Nanobody mutations against a RelE/ParE family toxin

Target, a type II toxin-antitoxin system RelE/ParE family toxin from Opitutae: MQIRHLKEAVADARREYLFWQKQRAGLEKEFAEEFEAAIRAISLSPDGYVRVSKKRELRRFYEKRFHTQIIYEHLPEENLLQIVRVYNARMNPFRFVPEE

Starting binder, a 125-residue nanobody (VHH): DVQLVESGGGLVQPGGSLRLSCAASGFTFSDYAMGWFRQAPGKEREFIGAINWSGGFTYYAVSEKGRFTISRDNSKNTLYLQMNSLRPEDTAVYYCAATRYVSGVLNHEDGADYWGQGTLVTVSS

Co-folded model of the target and the binder:
Amino acid sequence: MQIRHLKEAVADARREYLFWQKQRAGLEKEFAEEFEAAIRAISLSPDGYVRVSKKRELRRFYEKRFHTQIIYEHLPEENLLQIVRVYNARMNPFRFVPEE
Amino acid sequence: DVQLVESGGGLVQPGGSLRLSCAASGFTFSDYAMGWFRQAPGKEREFIGAINWSGGFTYYAVSEKGRFTISRDNSKNTLYLQMNSLRPEDTAVYYCAATRYVSGVLNHEDGADYWGQGTLVTVSS
């Protein structure tokens, strides 16, 4: 399975990494490990997580330790997993979900 | 004082194999995610793949089609690219890159903190 992080997801992940770094030195490494484990879990079961859009194949993975929500899209004809957004669960979800 | 130095490039026949190395110095290698890029003559630099700080997770570009393997040895501060079944279209300058953030940010070259100077790979038919 091929994985692509969209430009917005790249910026989101960088923001979350820096946020955890500011909370405690070393916590950013733990965040990165959990984030990458989450991507692996999604890639193993791309259709196994909850859909969050009626008009697109957008799904959400919830990483419970850091409360990270990963919005992704599985494009099976392209064998592609596309990471669309990354945000903390306490953030306003309408701010980060693409409008349809 | 940060350096990434690629080596192992050269001339190879189609169908051949080549292993590139990227030696790192001037930073704590095991704190960084690493990636490989290439740039063919007259083209934009393209992402090949990335590996997280521990080597436990790798990403590959859709276009590489399973011929390339990324690995790292944190005890030697070295990143590797194993290239198999080489084709003339693989001719390019190959670059390594490093980022302190998550490995996914290397999917775009703007995510890299450090770049190597490149090593030339020529696949001659």
């Amino acid at each position: 399975m091929q994985i692509r992080h969209l430009k917005e997801a790249v910026a989101d992940a960088r923001r979350e990494y820096l946020f955890w770094q500011k909370q405690r030195a070393g916590l950013e490494k733990e965040f990165a490990e959990e984030f990458e484990a989450a991507i692996r879990a999604i890639s193993l079961s791309p259709d196994g997580y909850v859909r969050v859009s009626k008009k697109r194949e957008l799904r959400r993975f919830y990483e419970k330790r850091f409360h990270t929500q990963i919005i992704y899209e599985h494009l099976p004809e392209e064998n592609l997993l596309q990471i669309v957004r990354v945000y903390n669960a306490r953030m306003n979800p309408f701010r980060f979900v693409p409008e349809e | 004082d940060v350096q990434l130095v690629e080596s192992g490039g050269g001339l190879v026949q189609p169908g051949g194999s080549l292993r590139l190395s990227c030696a790192a110095s001037g930073f704590t290698f095991s704190d960084y995610a690493m990636g490989w890029f290439r740039q063919a003559p007259g083209k934009e630099r393209e992402f090949i793949g990335a590996i997280n700080w521990s080597g436990g997770f790798t990403y590959y570009a859709v276009s590489e089609k399973g011929r390339f393997t990324i690995s790292r040895d944190n005890s030697k501060n070295t990143l590797y690219l194993q290239m198999n079944s080489l084709r003339p279209e693989d001719t390019a300058v190959y670059y390594c890159a490093a980022t302190r953030y998550v490995s996914g940010v290397l999917n775009h070259e703007d995510g890299a903190d450090y770049w190597g100077q490149g090593t030339l790979v020529t696949v001659s038919s």

The site comprised the target's N-terminal strand (Gln2 to His5) and two helical stretches, one bearing Val10, Arg14 and Tyr17, the other Lys29, Glu33, Phe35 and Glu36. The nanobody's CDR2 lay mainly against the second stretch, while CDR3 reached both and the strand. Numbering is sequential along each chain and follows no antibody scheme. All structures and binding outcomes were computed, and none was measured. Each mutant was made from, and compared with, the best design up to that point, called the reference.

The W53R mutant, in CDR2, was predicted to bind far more tightly than the starting design. Trp53 had rested against target Glu33, whereas Arg53 only grazed target Tyr17, Lys29 and Ala32, and binder Asn107 picked up contact with target Arg4. A positive charge may have suited the nearby acidic residues, but no salt bridge appeared, and the contacts did not explain so large a gain. W53R was kept.

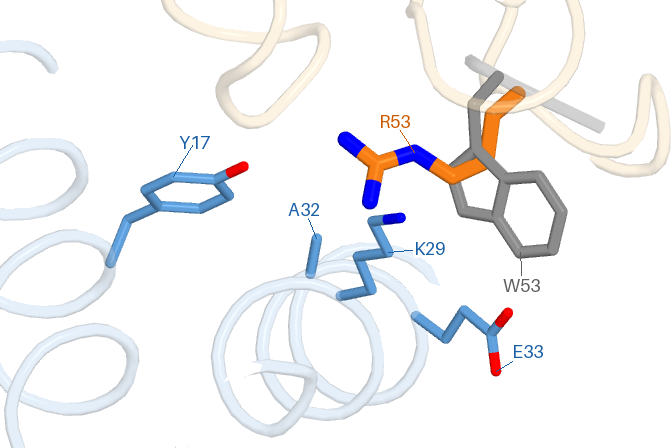
W53R, with the old side chain in gray, the new one in orange, and target Tyr17, Lys29, Ala32 and Glu33 in blue. These views use one predicted model apiece and draw its polar contacts as dashes; the text follows the consensus of the predictions, so the two can differ.

When V105S in CDR3 was modeled, the complex was greatly destabilized. Val105 had leaned on target Val10, and with serine there the nanobody could not be placed reliably. Losing a hydrophobic contact may have been more than this version of the loop could tolerate. The reference stood.

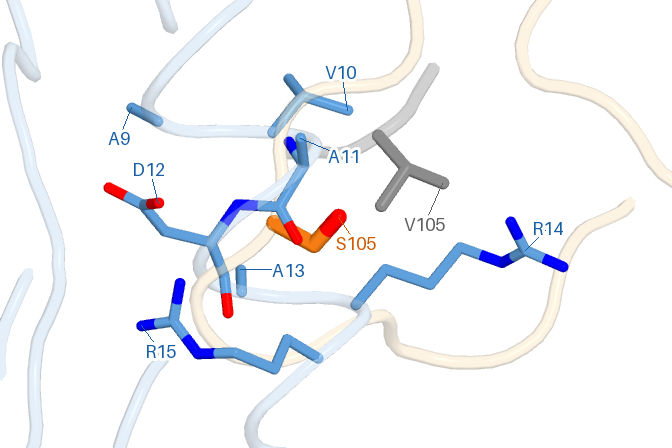
V105S laid onto the earlier pose, beside target residues Ala9 to Arg15.

The affinity of the CDR3 mutant V102Y was estimated to be higher than that of the reference. Val102 had touched target Ala32 and Phe35. Tyr102 reached target His5, Ala13, Phe35 and Glu36 and hydrogen-bonded to His5, so its longer, polar-tipped side chain probably filled the space between helices and strand better. Binder Asn52 gained a hydrogen bond to target Glu36, while binder His108 lost one to the backbone of target Lys7. V102Y was carried forward.

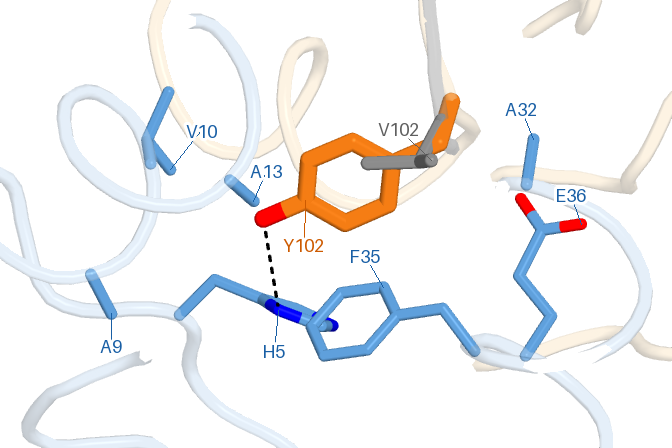
V102Y among target His5, Val10, Ala13, Ala32, Phe35 and Glu36.

F57L, in CDR2, made the binder stick less tightly in the prediction. Phe57 had spanned target Ile3, Glu36, Ile39 and Arg40, of which Leu57 retained only Glu36. Leucine is also hydrophobic, but it apparently lacked the breadth to cover both isoleucines. Phe57 stayed.

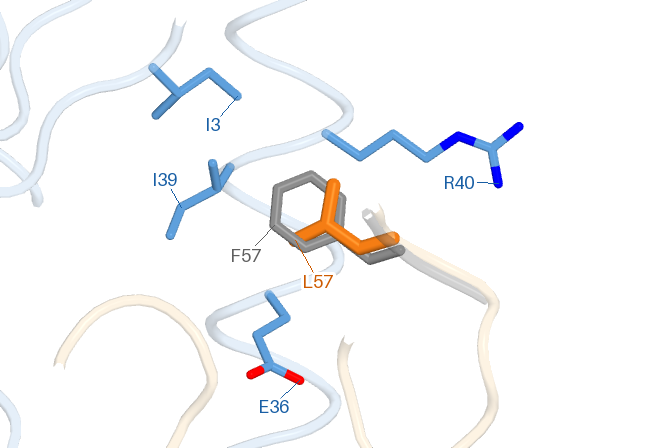
F57L with target Ile3, Glu36, Ile39 and Arg40.

For the CDR3 pair V105S and N107Q, binding was expected to be stronger than the reference's. Ser105 kept only a glancing contact with target Val10. Asn107 had hydrogen-bonded to the backbone of target His5, and the longer Gln107 bonded to that of Ile3 as well. Binder Arg53 now formed a salt bridge with target Glu33, and binder Asn52 moved its hydrogen bond from target Glu36 to Glu33. Serine may have been tolerated this time because Tyr102 or Gln107 secured the loop, though neither new mutation could be credited separately. Both entered the reference.

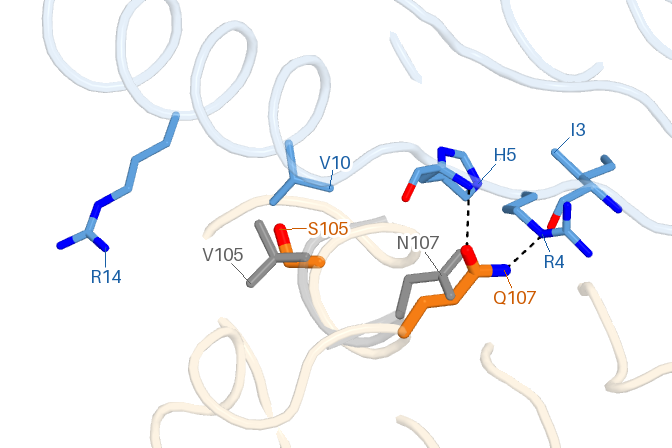
N107Q and V105S with target Ile3, Arg4, His5, Val10 and Arg14.

With Y101N in place in CDR3, predicted binding was far weaker than for the reference. Tyr101 had hydrogen-bonded to target Arg14 and lain across Arg14, Tyr17 and Leu18. The mutant gave no trustworthy complex, presumably because a short amide could not cover that helix face, and it was dropped.

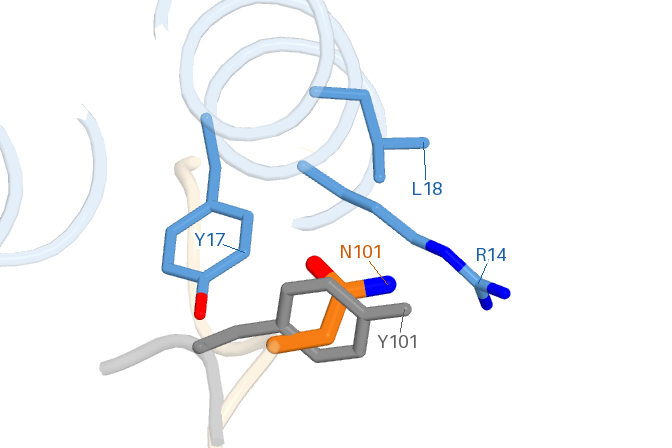
Y101N laid onto the earlier pose, with target Arg14, Tyr17 and Leu18.

The mutant combining R53W and Q107N, which restored two starting residues, was predicted to bind less tightly than the reference. Trp53 contacted target Lys29, Ala32 and Glu33 and hydrogen-bonded to Glu33, but the salt bridge disappeared, as did the bonds from binder Asn52 and Ser54 to that glutamate. Asn107 held the backbone of target His5 without reaching Ile3. Either change could have contributed, and neither was kept.

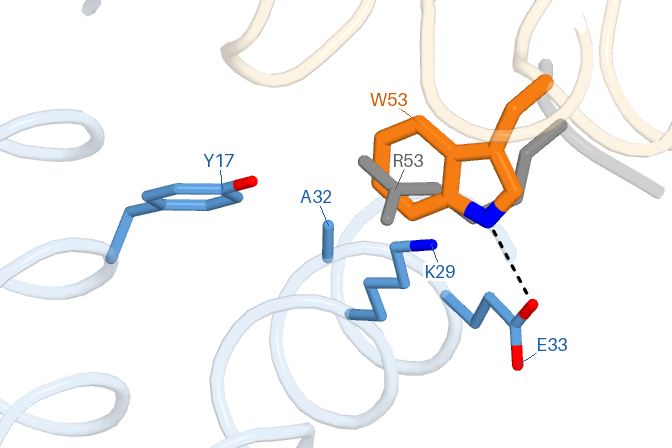
R53W with target Tyr17, Lys29, Ala32 and Glu33.

When R53W was modeled alone, the complex was strongly destabilized. Trp53 settled against target Lys29 and Ala32, and target Glu33 lost its bonds to binder positions 52, 53 and 54. This suggested that arginine organized a polar cluster around the glutamate, and Arg53 was retained. The penalty had been smaller with Q107N alongside, so glutamine at binder position 107 was not necessarily preferable in every background.

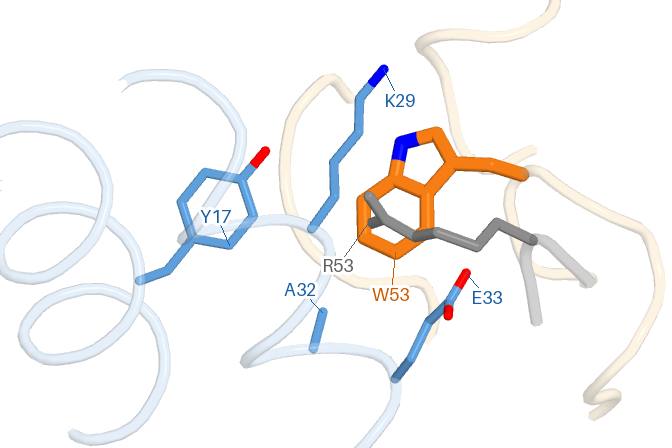
R53W beside target Tyr17, Lys29, Ala32 and Glu33.

The Y102K mutant's affinity was estimated to be far below that of the reference. Tyr102 had been surrounded by target His5, Val10, Ala13, Phe35, Glu36 and Ile39, and with lysine no dependable arrangement emerged. Burying a charge in this largely hydrophobic hollow was probably too costly, even with a glutamate nearby. Tyr102 stayed.

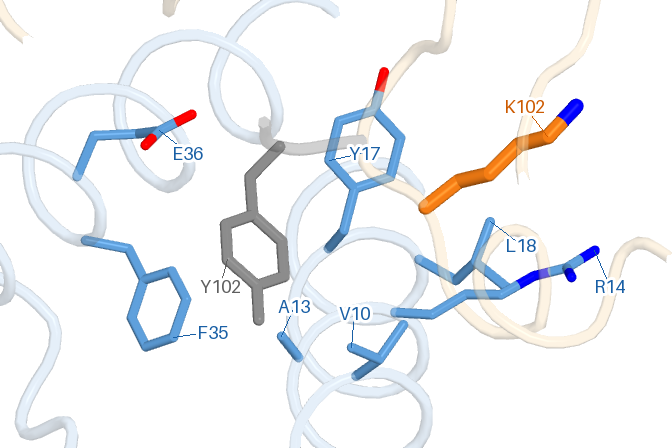
Y102K laid onto the earlier pose, near target Val10, Ala13, Arg14, Tyr17, Phe35 and Glu36.

Together, A33R in CDR1 and Y59N in CDR2 made the modeled binder stick much less tightly. Ala33 had just brushed target Glu36, and Tyr59 had hydrogen-bonded to target His5. The nanobody shifted, bringing its Arg33 to target Phe94, Val97 and Glu99 and its Asn59 to target Arg60. Crowding by the arginine or loss of the tyrosine could have dislodged it from the original site. Both mutations were discarded.

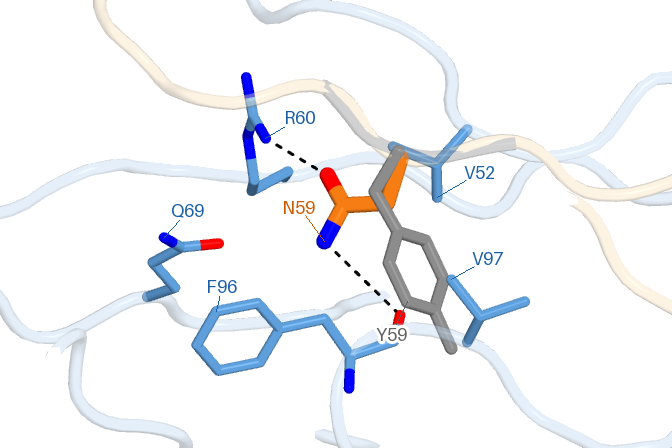
Y59N with the old binder laid onto the new pose, near target Val52, Arg60, Gln69, Phe96 and Val97.

For Q107G, binding was expected to be much weaker than the reference's. Gln107 had bonded to the backbone of target Ile3 and His5, while glycine made no lasting contact. Binder Tyr59 and Tyr101 also lost their hydrogen bonds to target His5 and Arg14, respectively, which suggested that removing the side chain loosened the wider interface. The reference was unchanged.

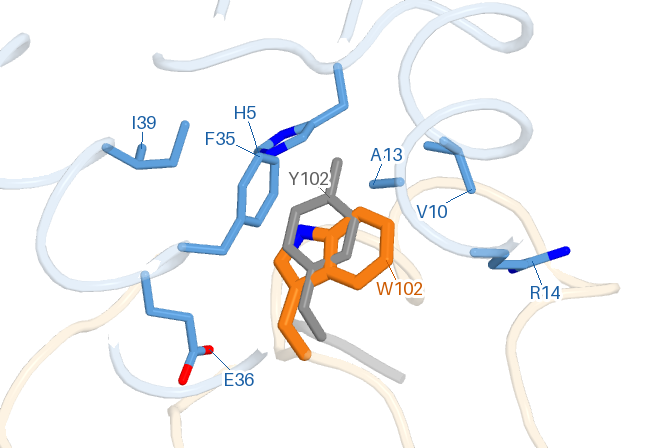
Q107G with target Ile3, Arg4 and His5.

With Y102W in place, computed binding was weaker than for the reference. Trp102 preserved the hydrogen bond to target His5 and most of tyrosine's neighbors, exchanging target Ile39 for Arg14. However, binder Asn52 and Arg53 lost contacts with target Glu33, so the bulkier ring may have fitted at the expense of CDR2. It was not adopted.

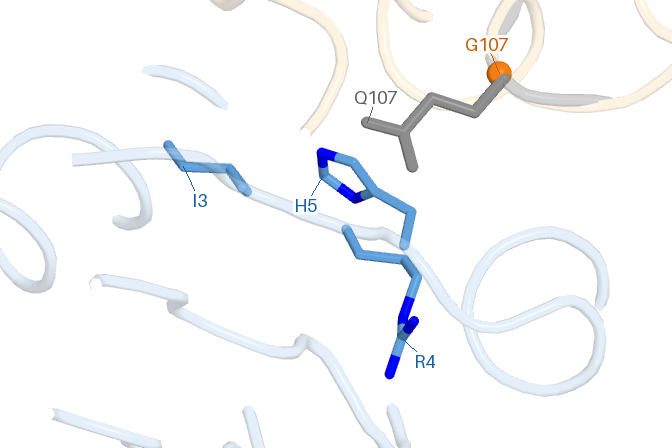
Y102W among target His5, Val10, Ala13, Arg14, Phe35, Glu36 and Ile39.

The Y101T mutant was predicted to bind less tightly than the reference. Thr101 still touched target Arg14 and Tyr17, but lacked tyrosine's contact with Leu18 and its hydrogen bond to Arg14. A new salt bridge from binder Asp113 to target Arg14 apparently could not offset this and the loss of the bridge between binder Arg53 and target Glu33. Tyr101 was retained.

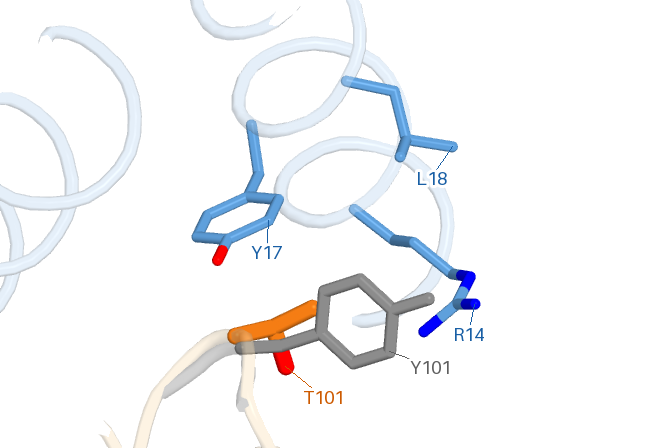
Y101T with target Arg14, Tyr17 and Leu18.

When Q107T and D110Y, both in CDR3, were modeled together, the complex was severely destabilized. Thr107 only skimmed target His5 and Val10, giving up glutamine's bonds to the strand. Tyr110 replaced aspartate's salt bridge to target Lys7 with a bond to that residue's backbone and contact with Lys7 and Val10. Binder Arg53 also parted from target Glu33. The added packing seemed a poor trade for these polar links, though the two mutations' effects could not be separated. Neither was kept.

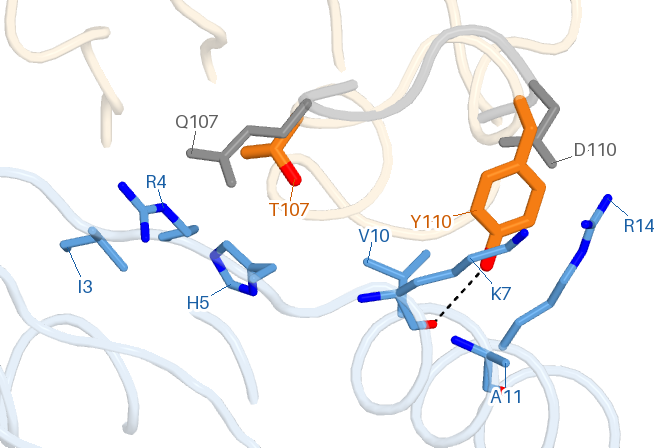
D110Y and Q107T with target Ile3, Arg4, His5, Lys7 and Val10.

The affinity of Q107D was estimated to be far lower than the reference's. No convincing binding position was found. Aspartate is shorter than glutamine and has no side-chain hydrogen-bond donor, so it probably could not reproduce the bonds to the backbone of target Ile3 and His5. Gln107 stayed.

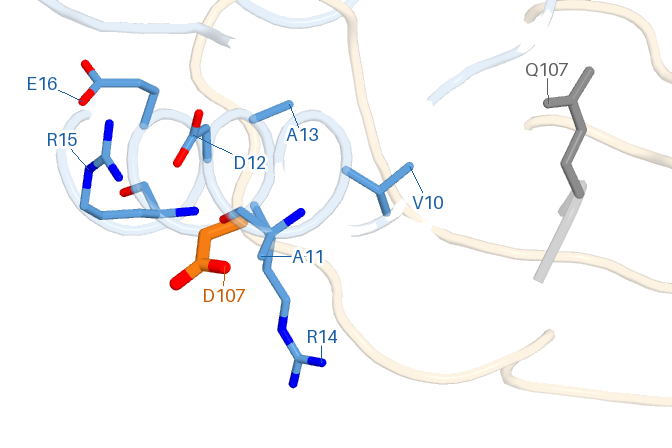
Q107D laid onto the earlier pose, beside target residues Val10 to Glu16.

R53K combined with R100G in CDR3 made the binder stick far less tightly in the prediction. Arg53 had paired with target Glu33, and Arg100 had lain against target Tyr17 and bonded to it through its own backbone. The mutant's placement was too uncertain to read contacts from. Lysine's shorter reach or glycine's flexibility could have been responsible, and both arginines were retained.

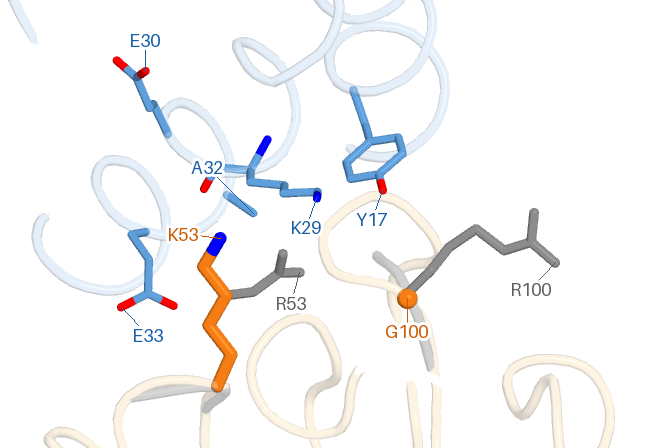
R53K and R100G laid onto the earlier pose, with target Tyr17, Lys29, Glu30, Ala32 and Glu33.

For Y101Q, expected binding was weaker than the reference's. Gln101 touched only target Arg14, without tyrosine's hydrogen bond or its contacts with Tyr17 and Leu18. Binder Arg100 gained a salt bridge to target Glu28, while CDR2 lost contacts with target Glu33. As with asparagine and threonine, a smaller polar side chain seemed unable to replace the ring, and the mutation was dropped.

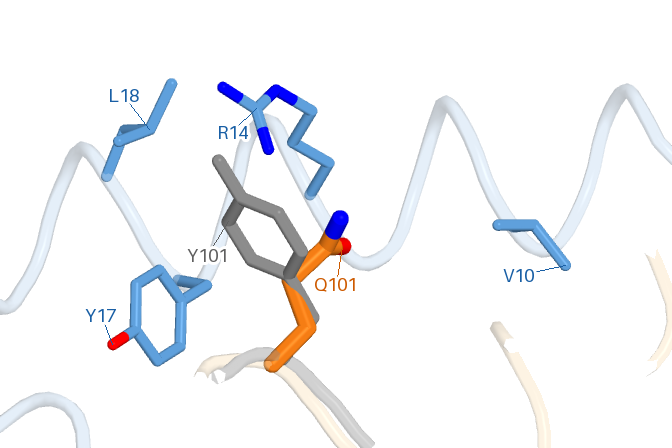
Y101Q with target Val10, Arg14, Tyr17 and Leu18.

With R53H in place, modeled binding was much weaker than for the reference. His53 scarcely reached target Ala32 and made no salt bridge to Glu33, and binder Asn52 switched from that glutamate to target Glu36. Histidine is short and mostly neutral, which likely left it unable to sustain the cluster. The reference stood.

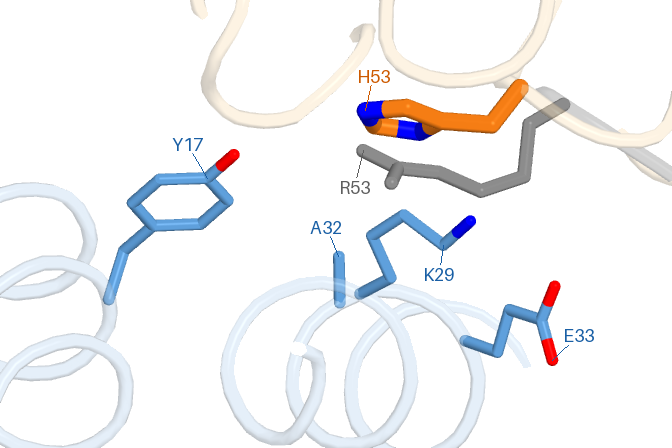
R53H with target Tyr17, Lys29, Ala32 and Glu33.

The mutant pairing R53Y with G104Q in CDR3 was predicted to bind less tightly than the reference. Tyr53 lay against target Lys29, Ala32 and Glu33, but Glu33 lost its salt bridge and its bonds to binder Asn52 and Ser54. Gly104 had hardly met the target, whereas Gln104 hydrogen-bonded to target His5 and, through its backbone, to Glu36. Those bonds may have softened the loss of arginine, but G104Q was not examined alone. Neither was adopted.

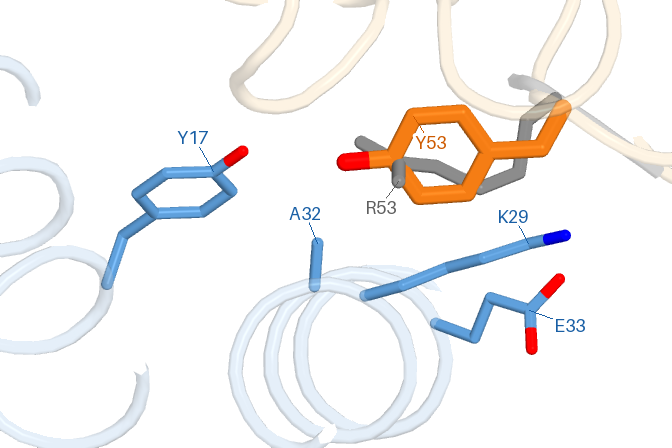
R53Y with target Tyr17, Lys29, Ala32 and Glu33.

The best design overall carried W53R, V102Y, V105S and N107Q. It was predicted to bind far better than the starting nanobody, with a confidently modeled interface.

Final sequence: DVQLVESGGGLVQPGGSLRLSCAASGFTFSDYAMGWFRQAPGKEREFIGAINRSGGFTYYAVSEKGRFTISRDNSKNTLYLQMNSLRPEDTAVYYCAATRYYSGSLQHEDGADYWGQGTLVTVSS

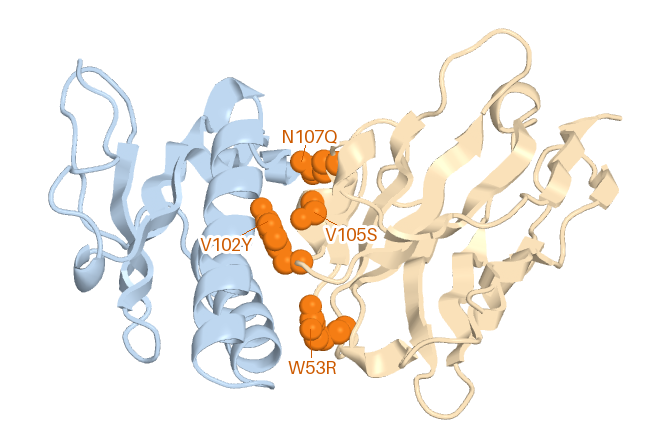
The whole final complex, with the target in pale blue, the binder in pale orange and the side chains that differ from the start as orange spheres.

Taken together, the predictions favored aromatic side chains at binder positions 57, 101 and 102. Tyr102 filled the hollow around target Val10, Ala13, Phe35 and Ile39 while bonding to His5, where valine seemed too small, tryptophan too bulky and lysine too polar. Binder Tyr101 covered target Arg14, Tyr17 and Leu18, and binder Phe57 covered target Ile3, Ile39 and Arg40. Every smaller replacement tried at those two positions fared worse.

Around these rings, the predictions favored specific polar partners. Binder Arg53, with Asn52 and Ser54, engaged target Glu33. An amide at binder position 107, glutamine in the best design, bonded to the backbone of the target's N-terminal strand. Binder Tyr59, Arg100 and Asp110 met target His5, Tyr17 and Lys7, respectively, but were changed only in pairs, so their individual worth remained uncertain, and serine at binder position 105 was acceptable only alongside other mutations. The changes to avoid, by these predictions, were shrinking the aromatic residues, putting tryptophan or histidine at binder position 53, and replacing the amide at 107 with glycine or aspartate.